Q: An arginine on a strand of the target, a bacterial DUF4440 domain-containing protein, stands out beside a helical surface rich in alanine and glutamate. The binder is a nanobody, numbered sequentially rather than by an antibody scheme.

The target sequence is: MDDKGEIVELALAWAEAIVSNDAAAIGAFMADEWVIVGPDGATSRADFLALVASGDLAHDAMHGIGDARVETYGATALYTARMLNSGHFRGQAFTADEWTTDVFVRRGTRWHCVLSHVTGAT

The starting nanobody is: DVQLVESGGGLVQPGGSLRLSCVASGFTIRIYSMGWVRQAPGKGLEWVSEINPGGSTVYADSVKGRFAISRDNAKNTLYLQMNRLKPEDTAVYYCARGEPERGNFDYAGQGTQVTVSS

This is the structural model for those sequences.
């Protein structure tokens, strides 16, 4: 399997892990330095996983619309997809339609996400 | 209630083949790295093979070209095809959830005995 194919499969598995709400499974896709950047700023790996572990953040759906864009630059890969997702944050239901870019870096034989950037699709 | 149950071990002559199975329950193997470790009599754990959620596989040098790891996500089952078995492959084989290549796994099964003897 080439690098682009591996990145697509990792991104799909990561979305499934997110919907499992299993912080250990979700975190295995992230580098230690991972952050997610959205309209309200940046959230660290530790803070994101703590929200999942406490149950303050839980997803019940996450899937892409249309084709994903995957570009590789040696040991760096960019995965961009439009993502429909839903769940609850601190008891408040949410739905979101977002463009997400995930930046993966290969260290040794393993790819991990170092950055996710999210913007509203509408 | 994570559980890993290995099967398919046995006694085989040198040059023979075996296929190990590991049925997982309490989680989906789709989203985890999974692998095999083994322990020969009187020895420590030795990493054998690993498959990640992206489908990439890696093997210890001692088994590369002879063993093949695979999974069936629909059956929630991990496999290890072992060909051209040697006496030094004799060990208890454990299925592990995580990254056993790096010694970083959180669950393993009860193991299945593989004995390669003439």
């Amino acid at each position: 399997m080439d690098d682009k194919g591996e990145i697509v499969e990792l991104a799909l598995a990561w979305a499934e892990a997110i919907v499992s709400n299993d912080a250990a499974a979700i975190g295995a896709f992230m580098a230690d330095e991972w952050v997610i950047v959205g309209p309200d700023g940046a959230t660290s790996r530790a803070d994101f996983l703590a929200l999942v572990a406490s149950g303050d953040l839980a997803h019940d759906a996450m899937h892409g619309i249309g084709d994903a864009r995957v570009e590789t630059y040696g040991a760096t890969a960019l995965y961009t997809a439009r993502m429909l997702n839903s769940g609850h944050f601190r008891g408040q239901a949410f739905t979101a339609d977002e463009w997400t870019t995930d930046v993966f870096v290969r260290r040794g034989t393993r790819w991990h996400c170092v950055l996710s950037h999210v913007t509203g699709a509408t | 209630d994570v559980q890993l149950v290995e099967s398919g071990g046995g006694l085989v002559q040198p040059g023979g083949s075996l296929r190990l199975s590991c049925v997982a329950s309490g989680f989906t193997i789709r989203i985890y790295s999974m692998g095999w470790v083994r322990q020969a009599p009187g020895k420590g754990l030795e990493w054998v093979s690993e498959i990640n959620p992206g489908g990439s596989t890696v093997y210890a040098d001692s088994v590369k070209g002879r063993f093949a790891i695979s999974r069936d996500n629909a059956k929630n089952t991990l496999y290890l095809q072992m060909n051209r078995l040697k006496p030094e492959d004799t060990a208890v084989y454990y299925c592990a959830r995580g990254e056993p290549e790096r010694g970083n796994f959180d669950y393993a099964g009860q193991g299945t005995q593989v004995t390669v003897s003439s």

How do they meet?

A: All structures and binding outcomes here are computed predictions, not measurements. The binder's E50, E99 and E101 form salt bridges with that arginine, R110, while its R102 rests against it despite their like charges. Binder V58 touches target T109. On the target's helices, binder R30 pairs with E9 and E16, binder I31 covers E16, A17 and A25, and binder P53 meets L10 and F29. Binder Y32 and N52 hydrogen-bond to target D22 and E6, respectively.

Q: Each round alters the parent sequence, meaning the best binder so far. Would the replacement G54I be expected to raise or lower binding?

A: It is predicted to lower it, and by a lot. Binder G54 only grazes target M1, E6, E9 and L10, and with isoleucine there is no reliable model of the complex. A bulky, branched side chain may not fit so close to the helix.

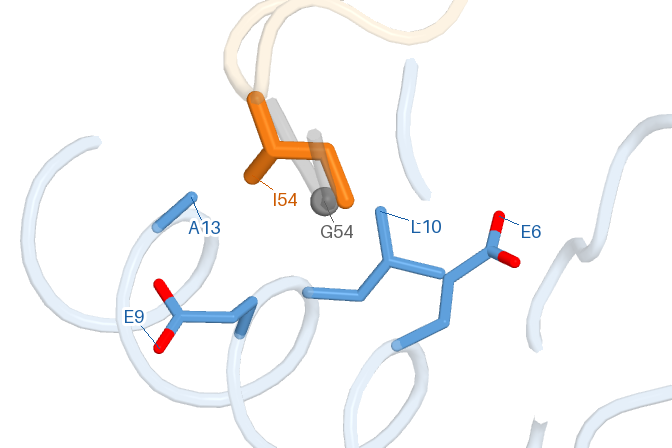
G54I is shown with the old residue in gray, the new in orange, and target E6, E9, L10 and A13 in blue. Only one of the repeated predictions is pictured each time, with dashes for its possible hydrogen bonds; the discussion ignores those that don't recur across predictions.

Q: Should P53Q with S56T be considered a predicted gain-of-binding variant?

A: No, it loses predicted binding. Binder T56 makes a hydrogen bond to target E6, which serine only brushes, but Q53 keeps just target F29 of proline's two partners, losing L10. Polar glutamine may suit this hydrophobic patch less well, though the two replacements cannot be judged separately.

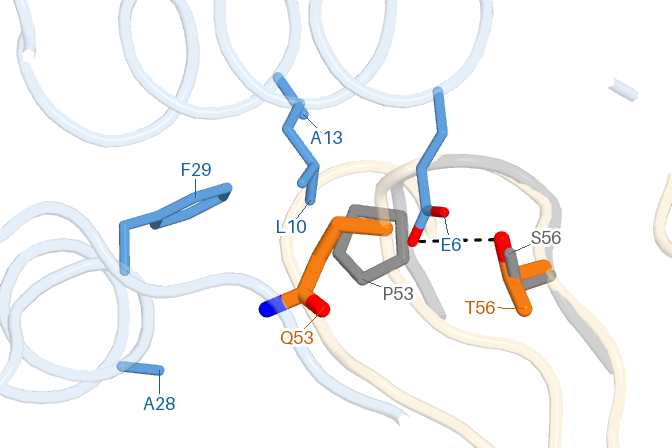
P53Q and S56T appear with target E6, L10, A13, A28 and F29.

Q: Is modelled binding diminished in the variant with Y32G and G54D?

A: Yes, predicted binding is greatly diminished, and no convincing complex emerges. Y32G removes a side chain that bonds to target D22 and lies against A25, while G54D puts an acid near target E6 and E9. Either lost contact or repulsion could be responsible.

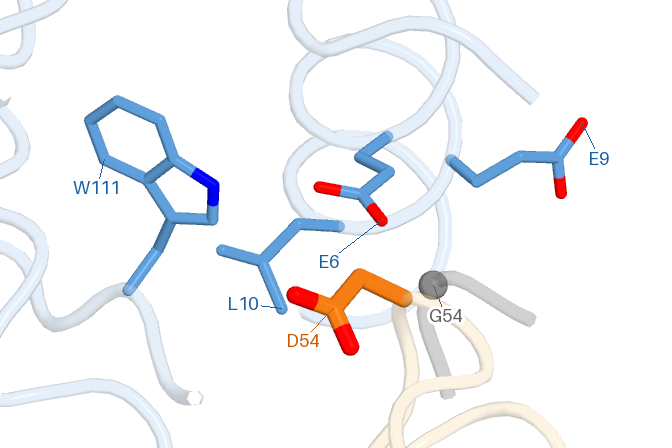
G54D is shown beside target E6, E9, L10 and W111.

Q: Would I31H with P53N be expected to raise or lower binding?

A: The pair is expected to lower it sharply. The binder can no longer be placed with confidence. Both replacements bring polar groups to largely nonpolar contacts, around target A17 and A25 for the first and L10 and F29 for the second, so either may be at fault.

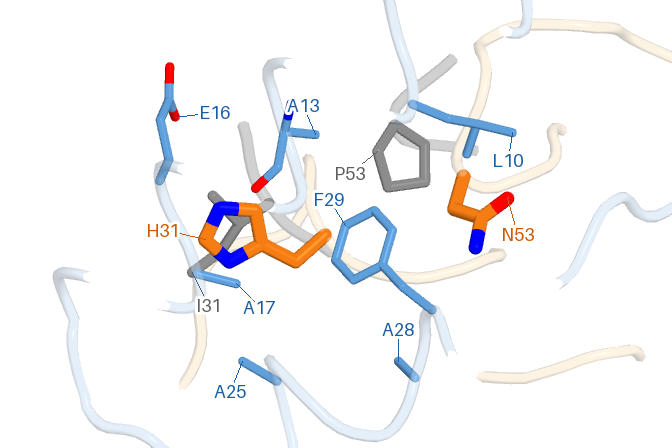
I31H and P53N appear with target L10, E16, A17, A25 and F29.

Q: Does E99W count as a predicted gain-of-binding variant?

A: No, it is predicted to lose binding. Tryptophan rests on target A28, giving up glutamate's salt bridge and packing with R110. Binder N52 now touches that arginine, but binder I31 loses target A25 and binder P53 loses target L10. The large ring seems to unsettle the fit beyond its own position.

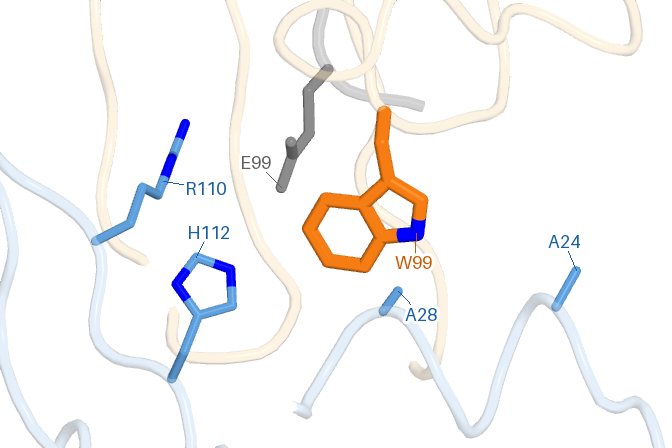
E99W is shown with target A24, A28, R110 and H112.

Q: Is computed binding diminished in the P100V variant?

A: No, it is predicted to be enhanced, and P100V enters the parent sequence. Neither proline nor valine touches the target consistently here, so the contacts do not explain the gain. Removing proline's backbone constraint may help the loop between binder E99 and E101 settle.

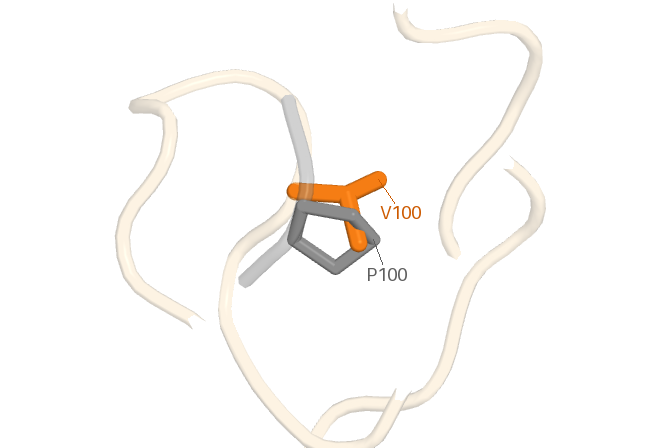
P100V is shown with no target residue near enough to draw.

Q: Relative to this new parent sequence, would E99R be expected to raise or lower binding?

A: It is predicted to lower it severely. Binder E99 forms a salt bridge with target R110, and the variant has no dependable bound arrangement. Reversing the charge plausibly turns attraction into repulsion.

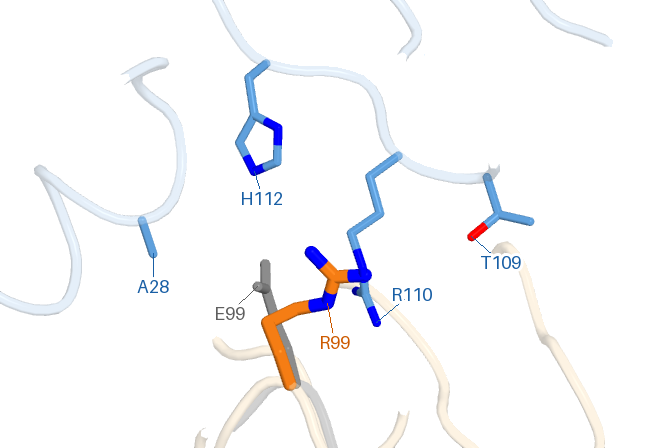
E99R is laid onto the earlier design's pose, with target A28, T109, R110 and H112.

Q: Is E101Q expected to be a gain-of-binding variant?

A: No, it suffers a large predicted loss. Binder E101's salt bridge to target R110 disappears, glutamine finds no lasting contact, and binder R102 also leaves that arginine. Since glutamine is about the size of glutamate, the missing charge is the likely cause.

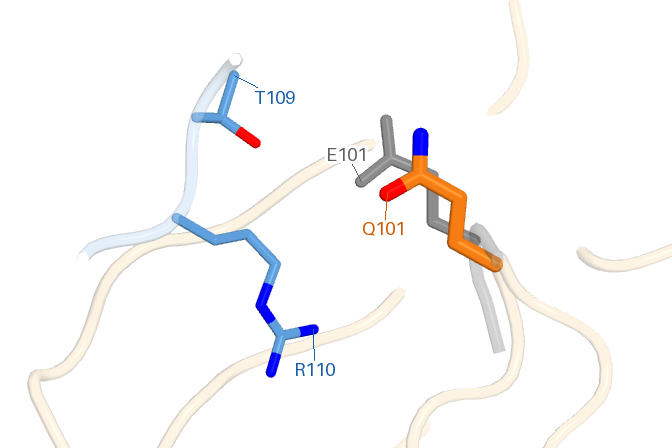
E101Q appears beside target T109 and R110.

Q: Is modelled binding diminished with I31L and E99D together?

A: Yes, markedly so in the prediction. Binder L31 keeps target E16 and A17 but trades A25 for A13. Binder D99 retains both the packing and the salt bridge with target R110, although binder R102 stops resting on it. These modest shifts do not readily explain so large a loss, and neither replacement can be singled out.

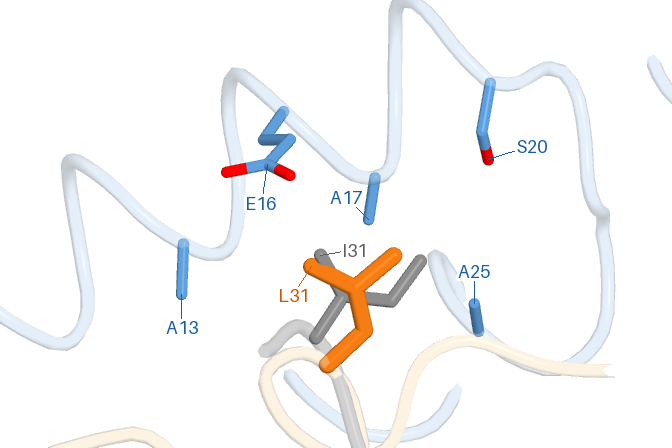
I31L is shown with target A13, E16, A17, S20 and A25.

Q: Would S56D be expected to raise or lower binding?

A: It is expected to lower it by a wide margin. Binder S56 sits at the edge of contact with target E6, and the aspartate variant yields no trustworthy complex. Two neighboring carboxylates probably repel each other, whereas a hydroxyl can donate a hydrogen bond.

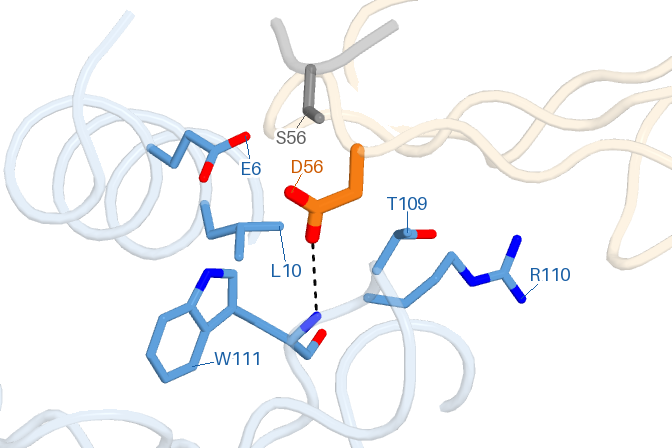
S56D appears with target E6, L10, T109, R110 and W111.

Q: Is E101D a predicted gain-of-binding variant?

A: No, predicted binding is about the same, so the parent sequence keeps E101. Aspartate preserves the salt bridge to target R110. Taken with E101Q, this suggests that negative charge matters more here than side-chain length.

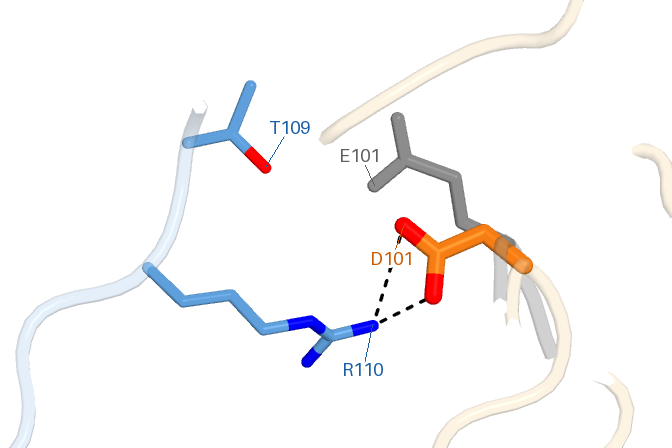
E101D is shown beside target T109 and R110.

Q: Is predicted binding diminished in the variant with I31F and R102W?

A: No, modelled binding is enhanced, and both replacements are carried forward. Binder F31 keeps isoleucine's contacts with target E16, A17 and A25 and also reaches F29. Binder W102 removes a positive charge beside target R110 and spreads across R107, G108, T109 and R110.

Elsewhere, binder Y32 exchanges its hydrogen bond to target D22 for one to the A25 backbone and meets A28, while binder S33 touches target R110. Binder R30 loses its salt bridge to target E9, and binder N52 its bond to target E6. Broader packing and reduced repulsion could both help, but each replacement's share is unknown.

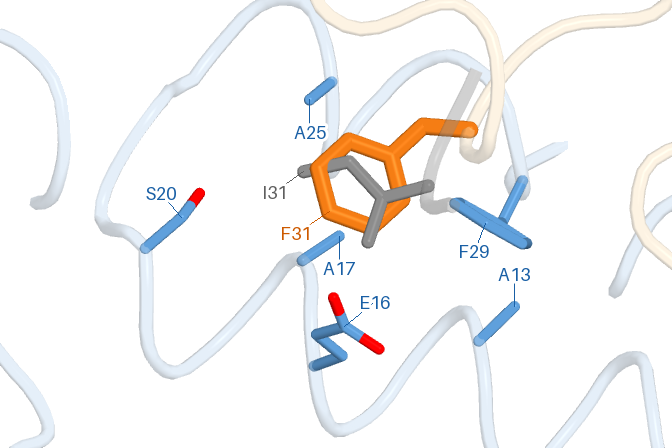
I31F appears with target A13, E16, A17, S20, A25 and F29.

Q: Relative to that parent sequence, would F31T with S33W be expected to raise or lower binding?

A: Together they are predicted to lower it steeply. Binder T31 holds target E16 and A17 but loses A25 and F29. Binder W33 lies against target A28 and F29, whereas serine touches R110. Binder Y32 returns to target D22, giving up A28 and the A25 backbone bond. Some polar contacts are gained, including a salt bridge from binder E99 to target R110, but they apparently cannot offset the lost ring, the added bulk, or both.

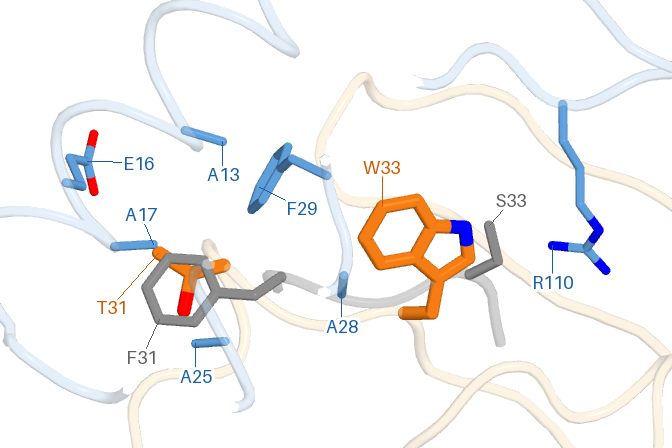
F31T and S33W are shown with target E16, A17, A25, A28, F29 and R110.

Q: Should R30Y with G98N be considered a predicted gain-of-binding variant?

A: No, it is expected to lose heavily, and its placement on the target becomes uncertain. R30Y removes an arginine that lies on target A13 and pairs with E16, while G98N adds a side chain where glycine skims target R110. A lost charge pair or crowding could each account for it.

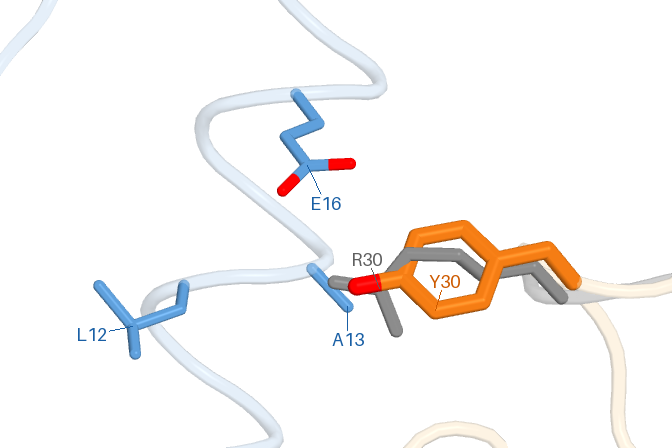
R30Y appears beside target L12, A13 and E16.

Q: Is predicted binding diminished in the V58Y variant?

A: Yes, computed binding is strongly diminished. Valine simply rests on target T109, whereas tyrosine hydrogen-bonds to target E6 and the T109 backbone and leans on R110. However, binder E99 and E101 lose their backbone hydrogen bonds to target R110, and binder V100 loses a contact with target H112 that the parent sequence has by now. The larger ring seems to win local contacts at that loop's expense.

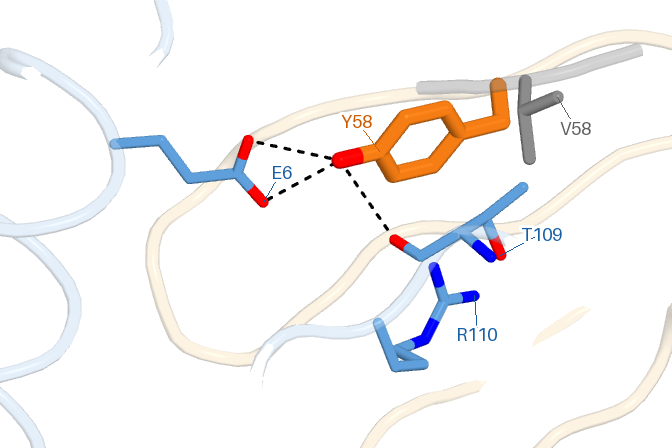
V58Y is shown with target E6, T109 and R110.

Q: Would G54A be expected to raise or lower binding?

A: It is predicted to raise it, and G54A joins the parent sequence. Alanine nestles against target E6, E9 and L10, which glycine hardly reaches. Binder N52 regains its hydrogen bond to target E6, although binder E50 and N52 lose bonds to target T109 and binder S33 leaves target R110. A methyl group appears to fill a space too tight for isoleucine, without aspartate's charge.

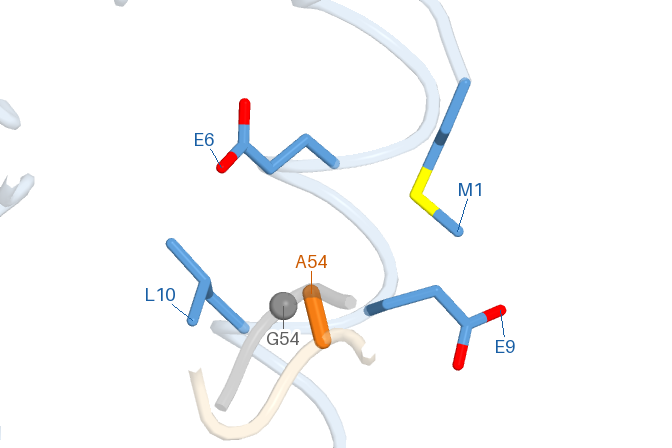
G54A appears with target M1, E6, E9 and L10.

Q: Which design ranks highest overall?

A: The one combining I31F, G54A, P100V and R102W. It is predicted to bind far better than the start, with a confidently modelled interface.

Its sequence is: DVQLVESGGGLVQPGGSLRLSCVASGFTIRFYSMGWVRQAPGKGLEWVSEINPAGSTVYADSVKGRFAISRDNAKNTLYLQMNRLKPEDTAVYYCARGEVEWGNFDYAGQGTQVTVSS

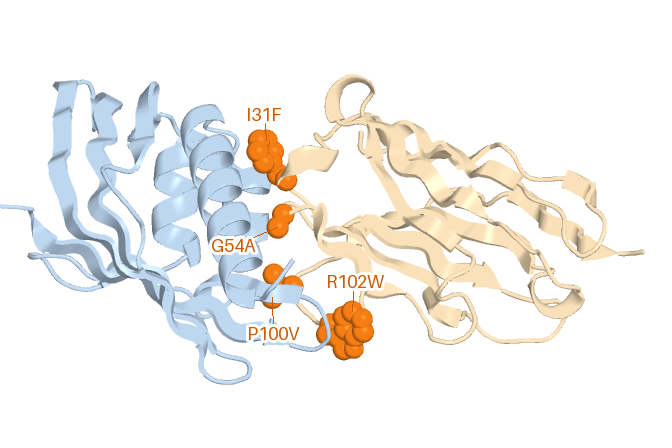
The whole final complex shows the target in pale blue, the binder in pale orange, and side chains that differ from the start as orange spheres.

Q: What does this target want from a binder?

A: Along the target's helices, the predictions favor nonpolar side chains sized to the surface: binder F31 over A17, A25 and F29, binder P53 against L10 and F29, and a small alanine at binder position 54. Polar contacts complete this patch, with binder R30 pairing with target E16, binder Y32 bonding to the target's A25 backbone, and binder N52 and S56 bonding to target E6.

Around target R110, they favor acids and a close-fitting loop. In the best design, binder E50 supplies the salt bridge, while binder E99, E101 and N104 hold the arginine through backbone hydrogen bonds. Binder W102 covers target R107 through R110, binder V100 meets target A31 and H112, and compact binder V58 sits on target T109. The two new aromatics, F31 and W102, are supported only as a pair.

The predictions disfavor removing the binder's negative charge at 99 or 101, placing an acid at 56 near target E6, and adding bulky side chains at 54 or 58. They favor extra contact where it leaves the hold on both the helices and the arginine largely intact.